The target is a DUF4760 domain-containing protein from Henriciella sp.

Target sequence: MLNWSGNISAGDAITGLSVLLAILTFLYRNYRDNLNERRQTTFQLLSRIFEPGPVSEARITMARWIASGKTIEDDVIEDDETDRVIMYLIDFYEFTCEGAYRGVVDANLLNQESGGRMERAYIVVRNYVAAREARLTAVNEQAGLPPVKLYRYLRWFLRTKRNFDVD

Starting binder: SIIDELIEELKKKAEFYKKYFPGKVSYKIVIRRIDNLLDPYVYLITPQGIFTLSIDPVLINEDDDVDLEDGEEIEIEYDDDD

Predicted starting complex, target first:
């Protein structure tokens, strides 16, 4: 027969369990609240793609380019339509992916809803990104500055959540 | 038809995402024609707001029999009866 000769009273054990449960409850509520906030932010950002305006117009232009097999090869943009797609759509994806990187956006929900769309859009612009990155990096190298990395959060997202070869 | 396939795909998407919202969720499916593209999307109408989800635009081939003219759209609303 095992003798339990502890220095801990039943009241001390009950108090310890109560404190532990309170801590676990607080941590769970914080986790749940943060998850809900990220989900709502994600839905709001996704909705911006389809609201009337320049992001939606850029989305439709990108769909045309994908359907026609267009790719952007030059590291200098000389037409307004391409400039608007870069400025309103690709930069928007970069902003959204930064949100996922920083934990403000639900990365899994973003990937499920828009991951394929962002991947296909990146294929259109990847040669442009590489060429511009190389040119700006060469300028930085002459000035003793670090290499330039364009669209680092979009590329991070595609690499880590899509297993897409961004390089 | 291609329109019917898009409607069913959007219904599946809307029903899947309803679980992310407490309360009653209805949704409205919109398929809009822009030139030779069908642009399908769905509005989730929730107590937390109205949110838009989509699938990629679909190219219309010359052989496709699409009963929707350029600039026209189809709207279908689904209420949460449950």
């Amino acid at each position: 027969m095992l003798n339990w000769s502890g220095n801990i009273s039943a009241g001390d054990a009950i108090t310890g369990l109560s404190v532990l449960l309170a801590i676990l409850t607080f941590l769970y509520r914080n986790y749940r609240d943060n998850l809900n906030e990220r989900r709502q932010t994600t839905f709001q950002l996704l909705s911006r793609i389809f609201e009337p305006g320049p992001v939606s117009e850029a989305r439709i232009t990108m769909a045309r380019w994908i359907a026609s097999g267009k790719t952007i090869e030059d590291d200098v943009i000389e037409d307004d339509e391409t400039d608007r797609v870069i400025m309103y759509l690709i930069d928007f994806y970069e902003f959204t992916c930064e949100g996922a990187y920083r934990g403000v956006v639900d990365a899994n929900l973003l990937n499920q809803e828009s991951g394929g769309r962002m991947e296909r859009a990146y294929i259109v612009v990847r040669n442009y990104v590489a060429a511009r990155e190389a040119r700006l990096t060469a300028v930085n190298e002459q000035a003793g500055l670090p290499p330039v990395k364009l669209y680092r959060y979009l590329r991070w997202f595609l690499r880590t959540k899509r297993n897409f070869d961004v390089d | 038809s291609i329109i019917d396939e898009l409607i069913e795909e959007l219904k599946k998407k809307a029903e899947f995402y309803k679980k992310y919202f407490p309360g009653k969720v209805s949704y409205k499916i919109v398929i809009r024609r822009i030139d030779n593209l069908l642009d399908p999307y769905v509005y989730l109408i929730t107590p937390q707001g109205i949110f838009t989800l989509s699938i990629d635009p679909v190219l219309i081939n010359e052989d496709d029999d699409v009963d929707l003219e350029d600039g026209e759209e189809i709207e279908i609303e689904y209420d949460d009866d449950d």

All structures and binding outcomes here are predictions from modelled interfaces, not measurements.

## Mutant 1

What does Leu37Glu/Asp56Asn do to the starting binder?

Result: Predicted affinity is far lower, with no reliable pose. Strand residue Leu37 grazed target Ile60 and Arg64, and loop residue Asp56 formed salt bridges with target Arg117 and Arg120. Neutral asparagine cannot keep those bridges, though either change could be responsible.

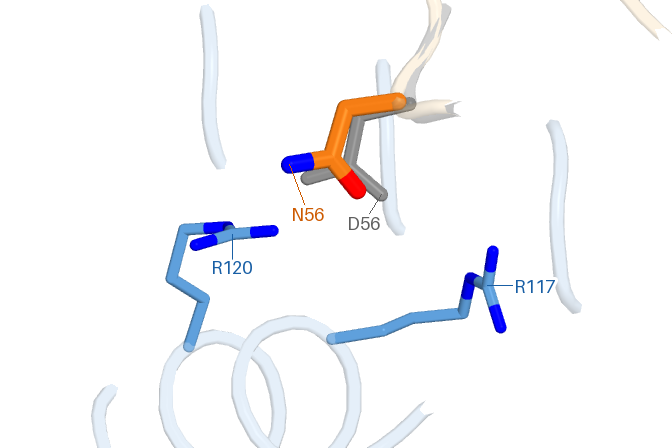
Asp56Asn overlaid on the earlier pose near Arg117 and Arg120, with the old side chain gray, the new orange and target residues blue. Here and below, any dashes link polar atoms that lie close in one sampled model; a bond that most other predictions lack is treated as absent in the text.

## Mutant 2

How does Phe51Leu/Thr52Asp, in the binder's third strand, fare?

Result: It is predicted to weaken binding greatly, leaving placement uncertain. Phe51 lay against target Phe43 and Gln44, while Thr52 touched target Phe50 and made a backbone hydrogen bond with target Ser47. Losing a ring and adding charge may both suit this patch poorly.

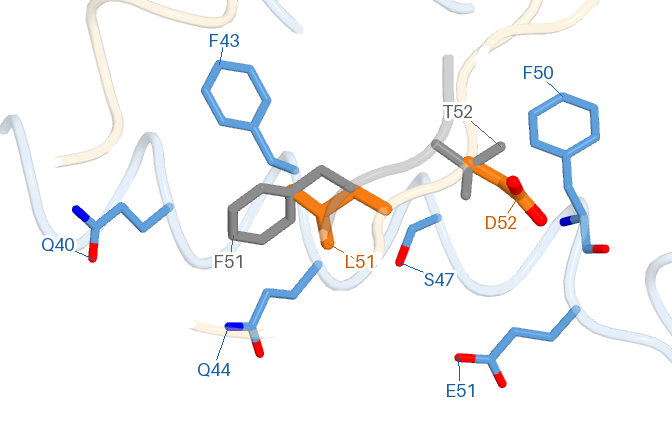
Phe51Leu/Thr52Asp with target Phe43, Gln44, Ser47 and Phe50.

## Mutant 3

What follows from Thr52Ile/Leu59Phe?

Result: Predicted affinity is higher, and this becomes the working design. Ile52 keeps threonine's contacts and adds target Glu51. In a binder loop, Phe59 spans target Ala63, Arg64 and Ala67, where leucine reached only Ala67. Broader nonpolar contact plausibly helps at either site. Target Arg64 also trades a salt bridge with binder Asp35 for hydrogen bonds with binder Asn36 and the Ile34 backbone.

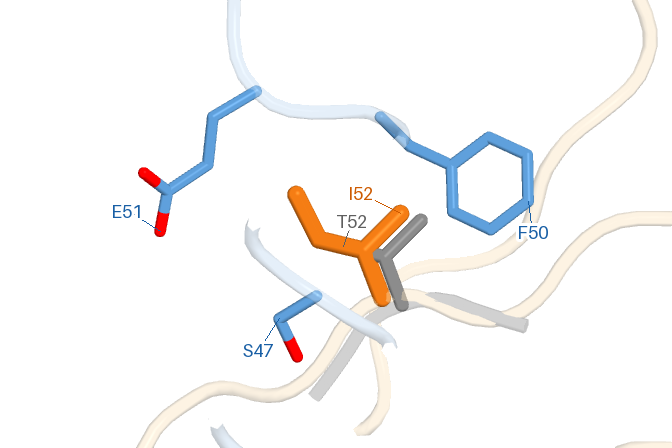
Thr52Ile with target Ser47, Phe50 and Glu51.

## Mutant 4

What is the effect of Phe16Tyr/Gln48Glu?

Result: Predicted affinity is essentially unchanged, and the working design stays. Tyr16 in the binder's helix hydrogen-bonds to target Gln112, and Glu48 in a loop to target Gln40, where the old residues made only glancing contact. Such bonds may merely replace bonds to water.

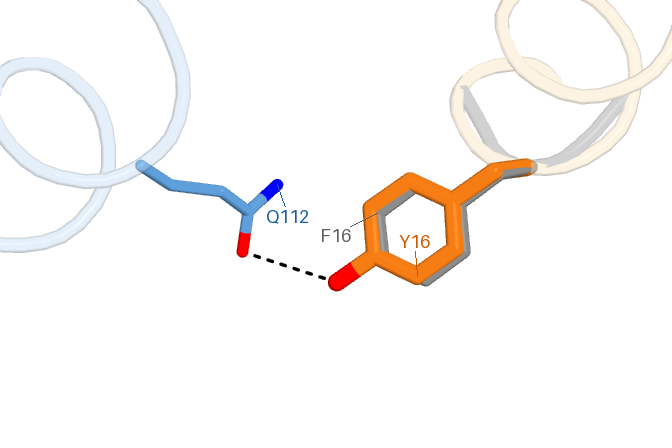
Phe16Tyr beside target Gln112.

## Mutant 5

What happens with Tyr20Ala/Leu53Glu?

Result: Predicted affinity falls sharply, and no dependable pose emerges. Helix residue Tyr20 rested against target Arg39 and Phe43, and strand residue Leu53 also met Phe43. Both changes probably strip nonpolar cover from that ring.

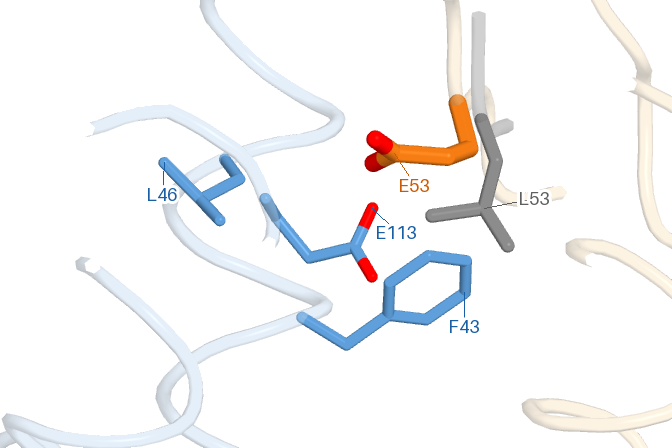
Leu53Glu with target Phe43, Leu46 and Glu113.

## Mutant 6

How does Phe16Tyr/Tyr41Ile compare with the working design?

Result: It is predicted to strengthen binding and becomes the working design. Tyr16 again hydrogen-bonds to target Gln112. In the second strand, Ile41 meets target Phe50, whereas tyrosine had no lasting contact. Mutant 4 hints that Ile41 matters more, but neither change is tested alone.

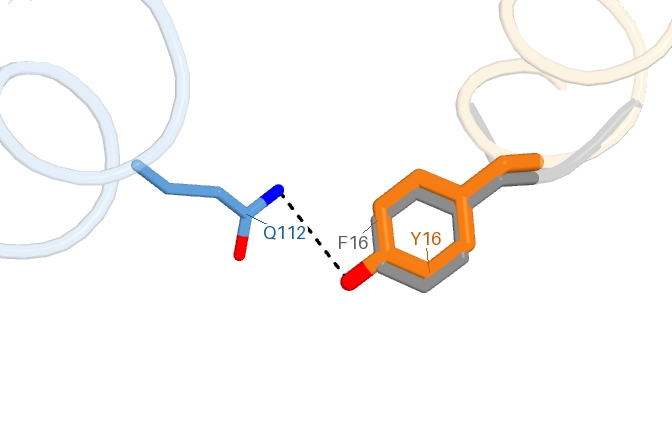
Phe16Tyr next to target Gln112.

## Mutant 7

What does Phe21Val/Phe59Gln do?

Result: Predicted affinity is much lower, and the binder cannot be placed reliably. Loop residue Phe21 touched target Phe43, and Phe59 covered target Ala63, Arg64 and Ala67. Smaller valine and polar glutamine are probably poor substitutes on these surfaces.

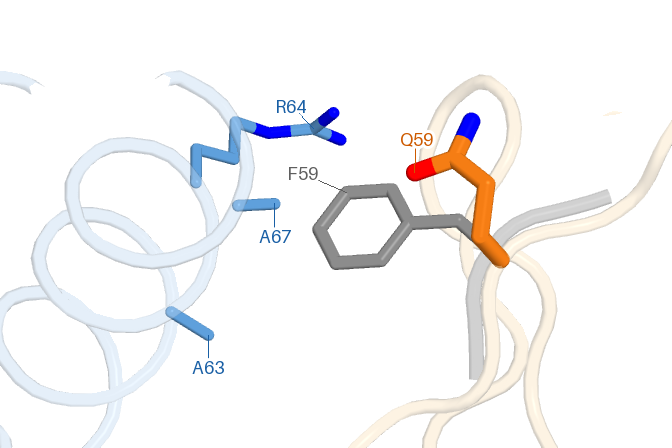
Phe59Gln overlaid on the earlier pose, with target Ala63, Arg64 and Ala67.

## Mutant 8

What does Ser54Gly do on its own?

Result: This change is predicted to strengthen binding and joins the working design. Serine sat against target Phe50, while glycine only brushes Phe50, Glu113 and Arg117. Neighbouring binder Leu53 now reaches target Leu46, suggesting that removing the side chain lets the third strand settle closer.

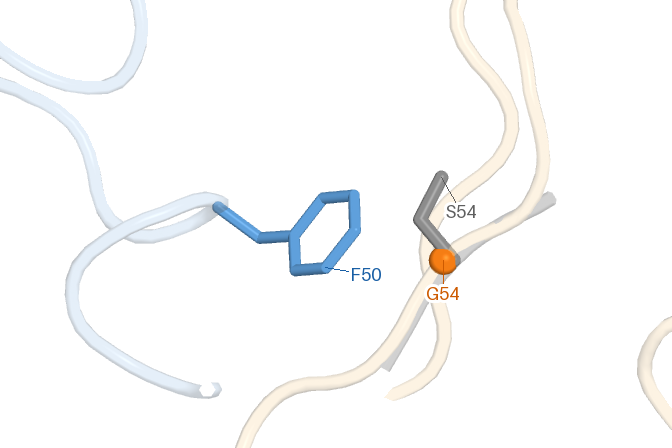
Ser54Gly beside target Phe50.

## Mutant 9

How does Gln48Asn/Asp56Glu, in two binder loops, fare?

Result: Predicted affinity holds about level, so neither change is kept. Asn48 grazes target Gln40 as glutamine did, and Glu56 preserves the salt bridges to target Arg117 and Arg120. Either acid seems to serve.

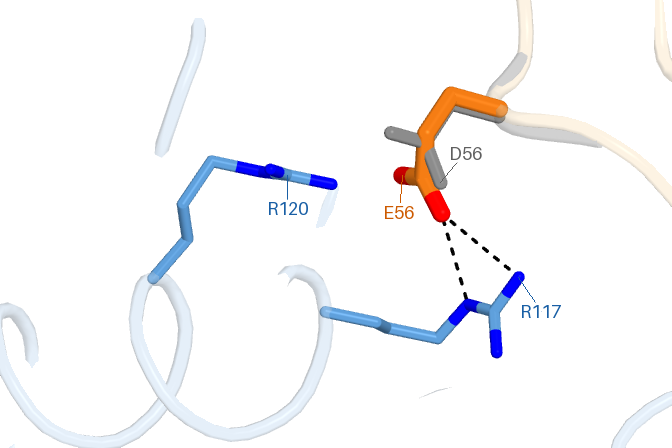
Asp56Glu with target Arg117 and Arg120.

## Mutant 10

What comes of Ile52Val/Gly54Ser?

Result: The pair is predicted to weaken binding. Shorter Val52 keeps target Ser47 and Phe50 but loses Glu51. Ser54 returns to Phe50, and binder Ile41 loses contact with that ring. Undoing mutant 8 likely explains part of the drop.

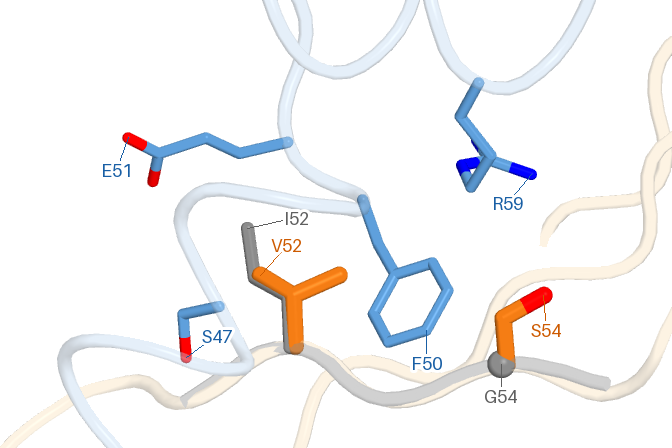
Ile52Val/Gly54Ser with target Ser47, Phe50, Glu51 and Arg59.

## Mutant 11

What is the effect of Lys13Trp/Leu37Gln?

Result: Predicted affinity is lower. Helix residue Lys13 formed a salt bridge with target Glu113, whereas tryptophan only skims target Gln112. Gln37 swaps leucine's packing against target Ile60 and Arg64 for a hydrogen bond to Ile60's backbone. Binder Ile34 and Asn36 also lose their bonds to Arg64, so several losses may contribute.

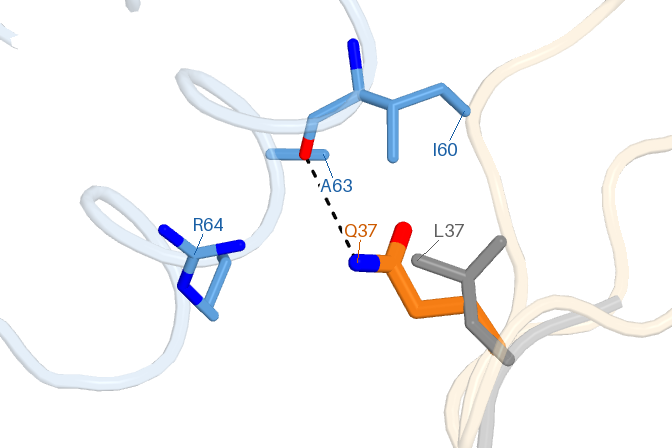
Leu37Gln with target Ile60, Ala63 and Arg64.

## Mutant 12

What follows from Ile50Asn/Gly54Phe in the third strand?

Result: Predicted affinity drops steeply. Asn50 loses isoleucine's light touch on target Ser47. Phe54 contacts target Phe50 and Arg117, but binder Leu53 leaves target Leu46. As with serine, a side chain at 54 may hold the strand away, though Asn50 could also contribute.

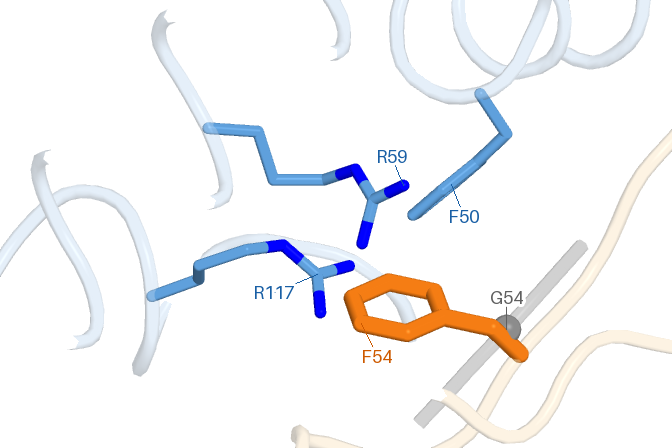
Gly54Phe with target Phe50, Arg59 and Arg117.

## Mutant 13

How does Tyr16Trp/Tyr17Arg, in the binder's helix, fare?

Result: It is predicted to weaken binding. Trp16 touches target Gln112 as tyrosine did. Arg17 keeps target Phe43 and forms a salt bridge with target Glu113, but loses Tyr17's contact with Leu109 and hydrogen bond to Gln112. A ring with a hydroxyl may better suit this mixed surface.

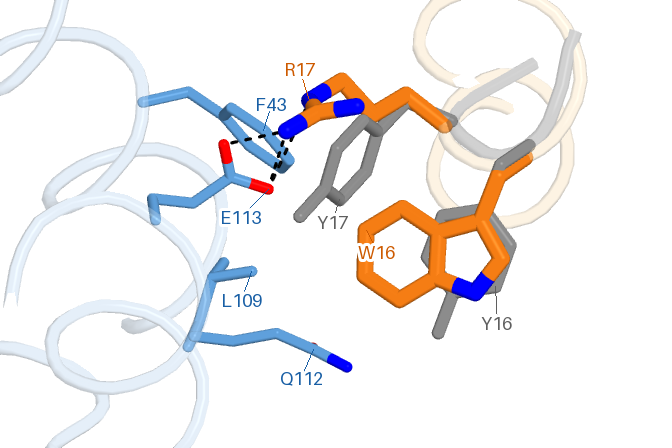
Tyr16Trp/Tyr17Arg with target Phe43, Leu109, Gln112 and Glu113.

## Mutant 14

What does Pro57Trp do in its binder loop?

Result: Predicted affinity is far lower. Tryptophan keeps proline's contact with target Ala63 and adds Ile66 and Arg117. However, target Arg64 loses binder Ile34, Asn36 and Leu37, regaining only the Asp35 salt bridge. Added bulk or lost proline rigidity may shift this edge of the interface.

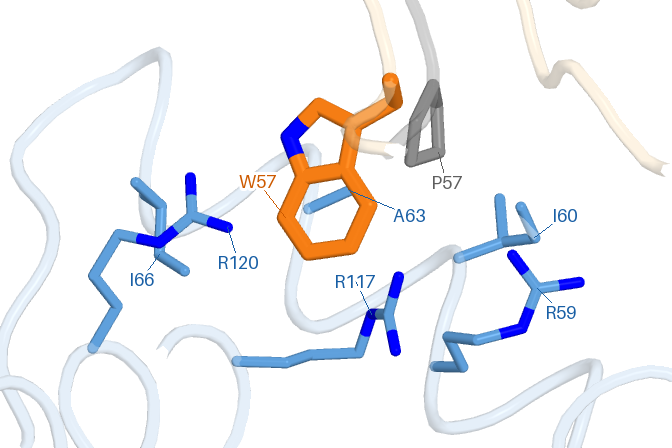
Pro57Trp with target Ala63, Ile66 and Arg117.

## Mutant 15

What happens with Asn36Asp/Gly54Ser?

Result: This mutant is predicted to weaken binding. Asp36 turns a hydrogen bond with target Arg64 into a salt bridge. Ser54 again meets target Phe50, while binder Leu53 loses target Phe43 and Leu46. Given mutant 8, serine is the likelier cause.

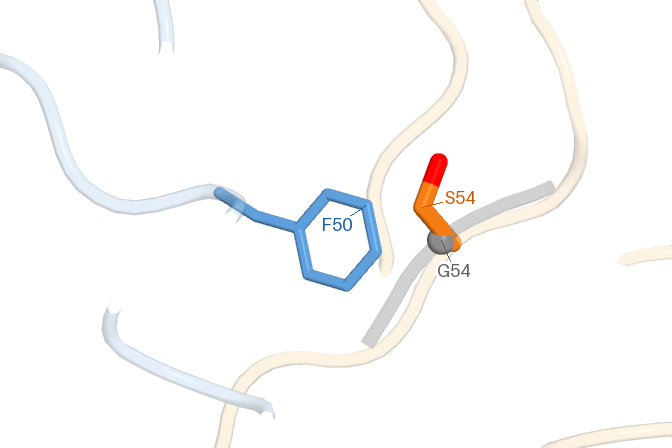
Gly54Ser beside target Phe50.

## Mutant 16

What comes of Leu53Ile/Phe59Pro?

Result: Predicted affinity is lower. Ile53, branched nearer the backbone, touches target Glu113 instead of Phe43 and Leu46. Pro59 holds none of phenylalanine's contacts with target Ala63, Arg64 and Ala67. A new backbone bond from binder Gly54 to target Arg117 apparently cannot offset the lost packing.

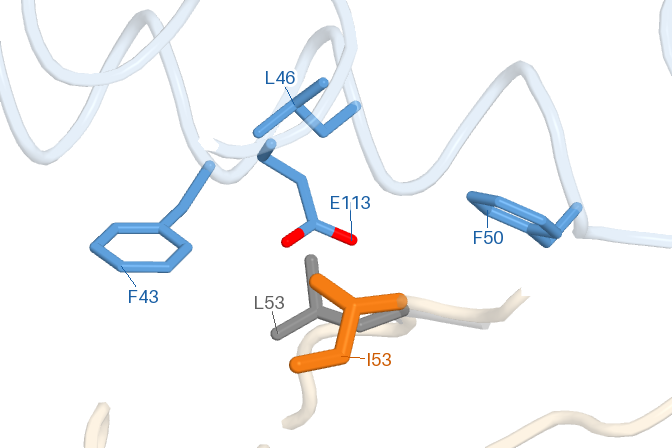
Leu53Ile with target Phe43, Leu46, Phe50 and Glu113.

## Mutant 17

How does Leu37Phe alone fare?

Result: It is predicted to weaken binding. The ring keeps target Arg64 but trades Ile60 for Ala67. Binder Phe59 loses target Ala63, and the Ile34 and Asn36 bonds to Arg64 disappear. Phenylalanine probably crowds a site that leucine fits.

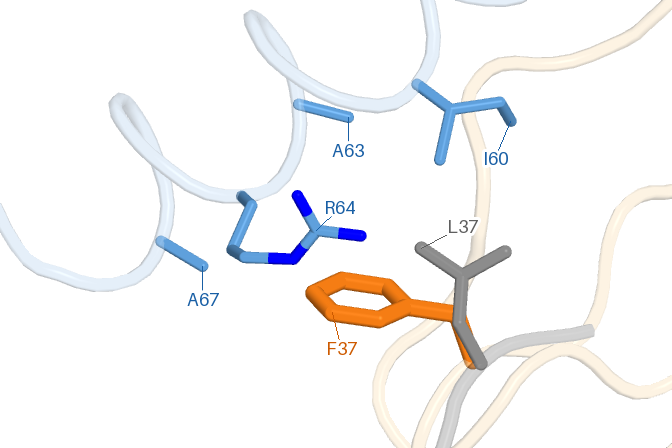
Leu37Phe with target Ile60, Ala63, Arg64 and Ala67.

## Mutant 18

What is the effect of Ile34Val/Asp39Asn, in the first and second strands?

Result: Predicted affinity is much lower. Val34 lacks the backbone hydrogen bond to target Arg64. Asn39 reduces aspartate's salt bridge with target Arg59 to a hydrogen bond and loses target Ile60. Either loss could matter.

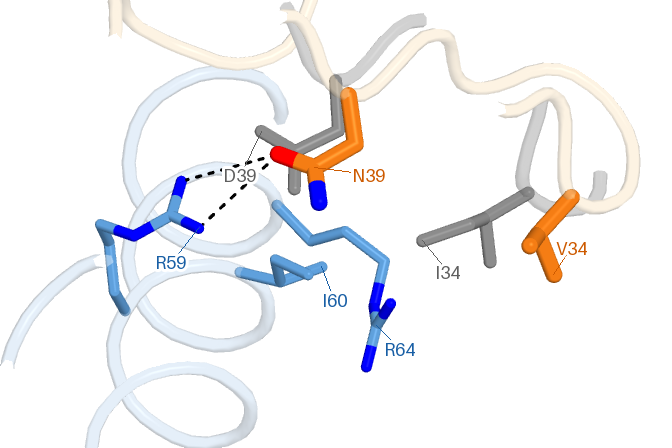
Ile34Val/Asp39Asn with target Arg59, Ile60 and Arg64.

## What the predictions favor

The best design is mutant 8, carrying Phe16Tyr/Tyr41Ile/Thr52Ile/Ser54Gly/Leu59Phe. Its modelled interface is confident, and its predicted affinity is far above the starting binder's.

Final binder: SIIDELIEELKKKAEYYKKYFPGKVSYKIVIRRIDNLLDPIVYLITPQGIFILGIDPVFINEDDDVDLEDGEEIEIEYDDDD

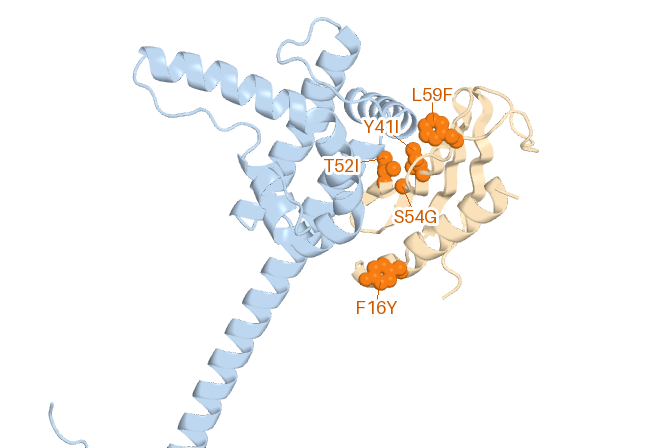
The final complex, target pale blue and binder pale orange, with side chains that differ from the start as orange spheres.

The predictions favor nonpolar cover for two target rings. Target Phe43 takes binder aromatics at 17, 20, 21 and 51 plus Leu53, and target Phe50 takes isoleucines at 41 and 52. Glycine at binder position 54 appears to let Leu53 reach target Leu46. Along the target helix from Ile60 to Ala67, the preferred binder residues are Leu37, compact Pro57 and Phe59, with Asn36 and the Ile34 backbone bonding to target Arg64.

Around these patches, the models favor complementary charges: binder Asp39 for target Arg59, either acid at 56 for target Arg117 and Arg120, and Lys13 for target Glu113. Binder tyrosines 16 and 17 meet target Gln112, while position 48 appears tolerant.

Single changes argue against serine at 54, tryptophan at 57 and phenylalanine at 37. Paired changes suggest, less firmly, avoiding neutralized acids and smaller or polar replacements in the nonpolar patches. New contacts tend not to raise predicted affinity when they displace existing ones.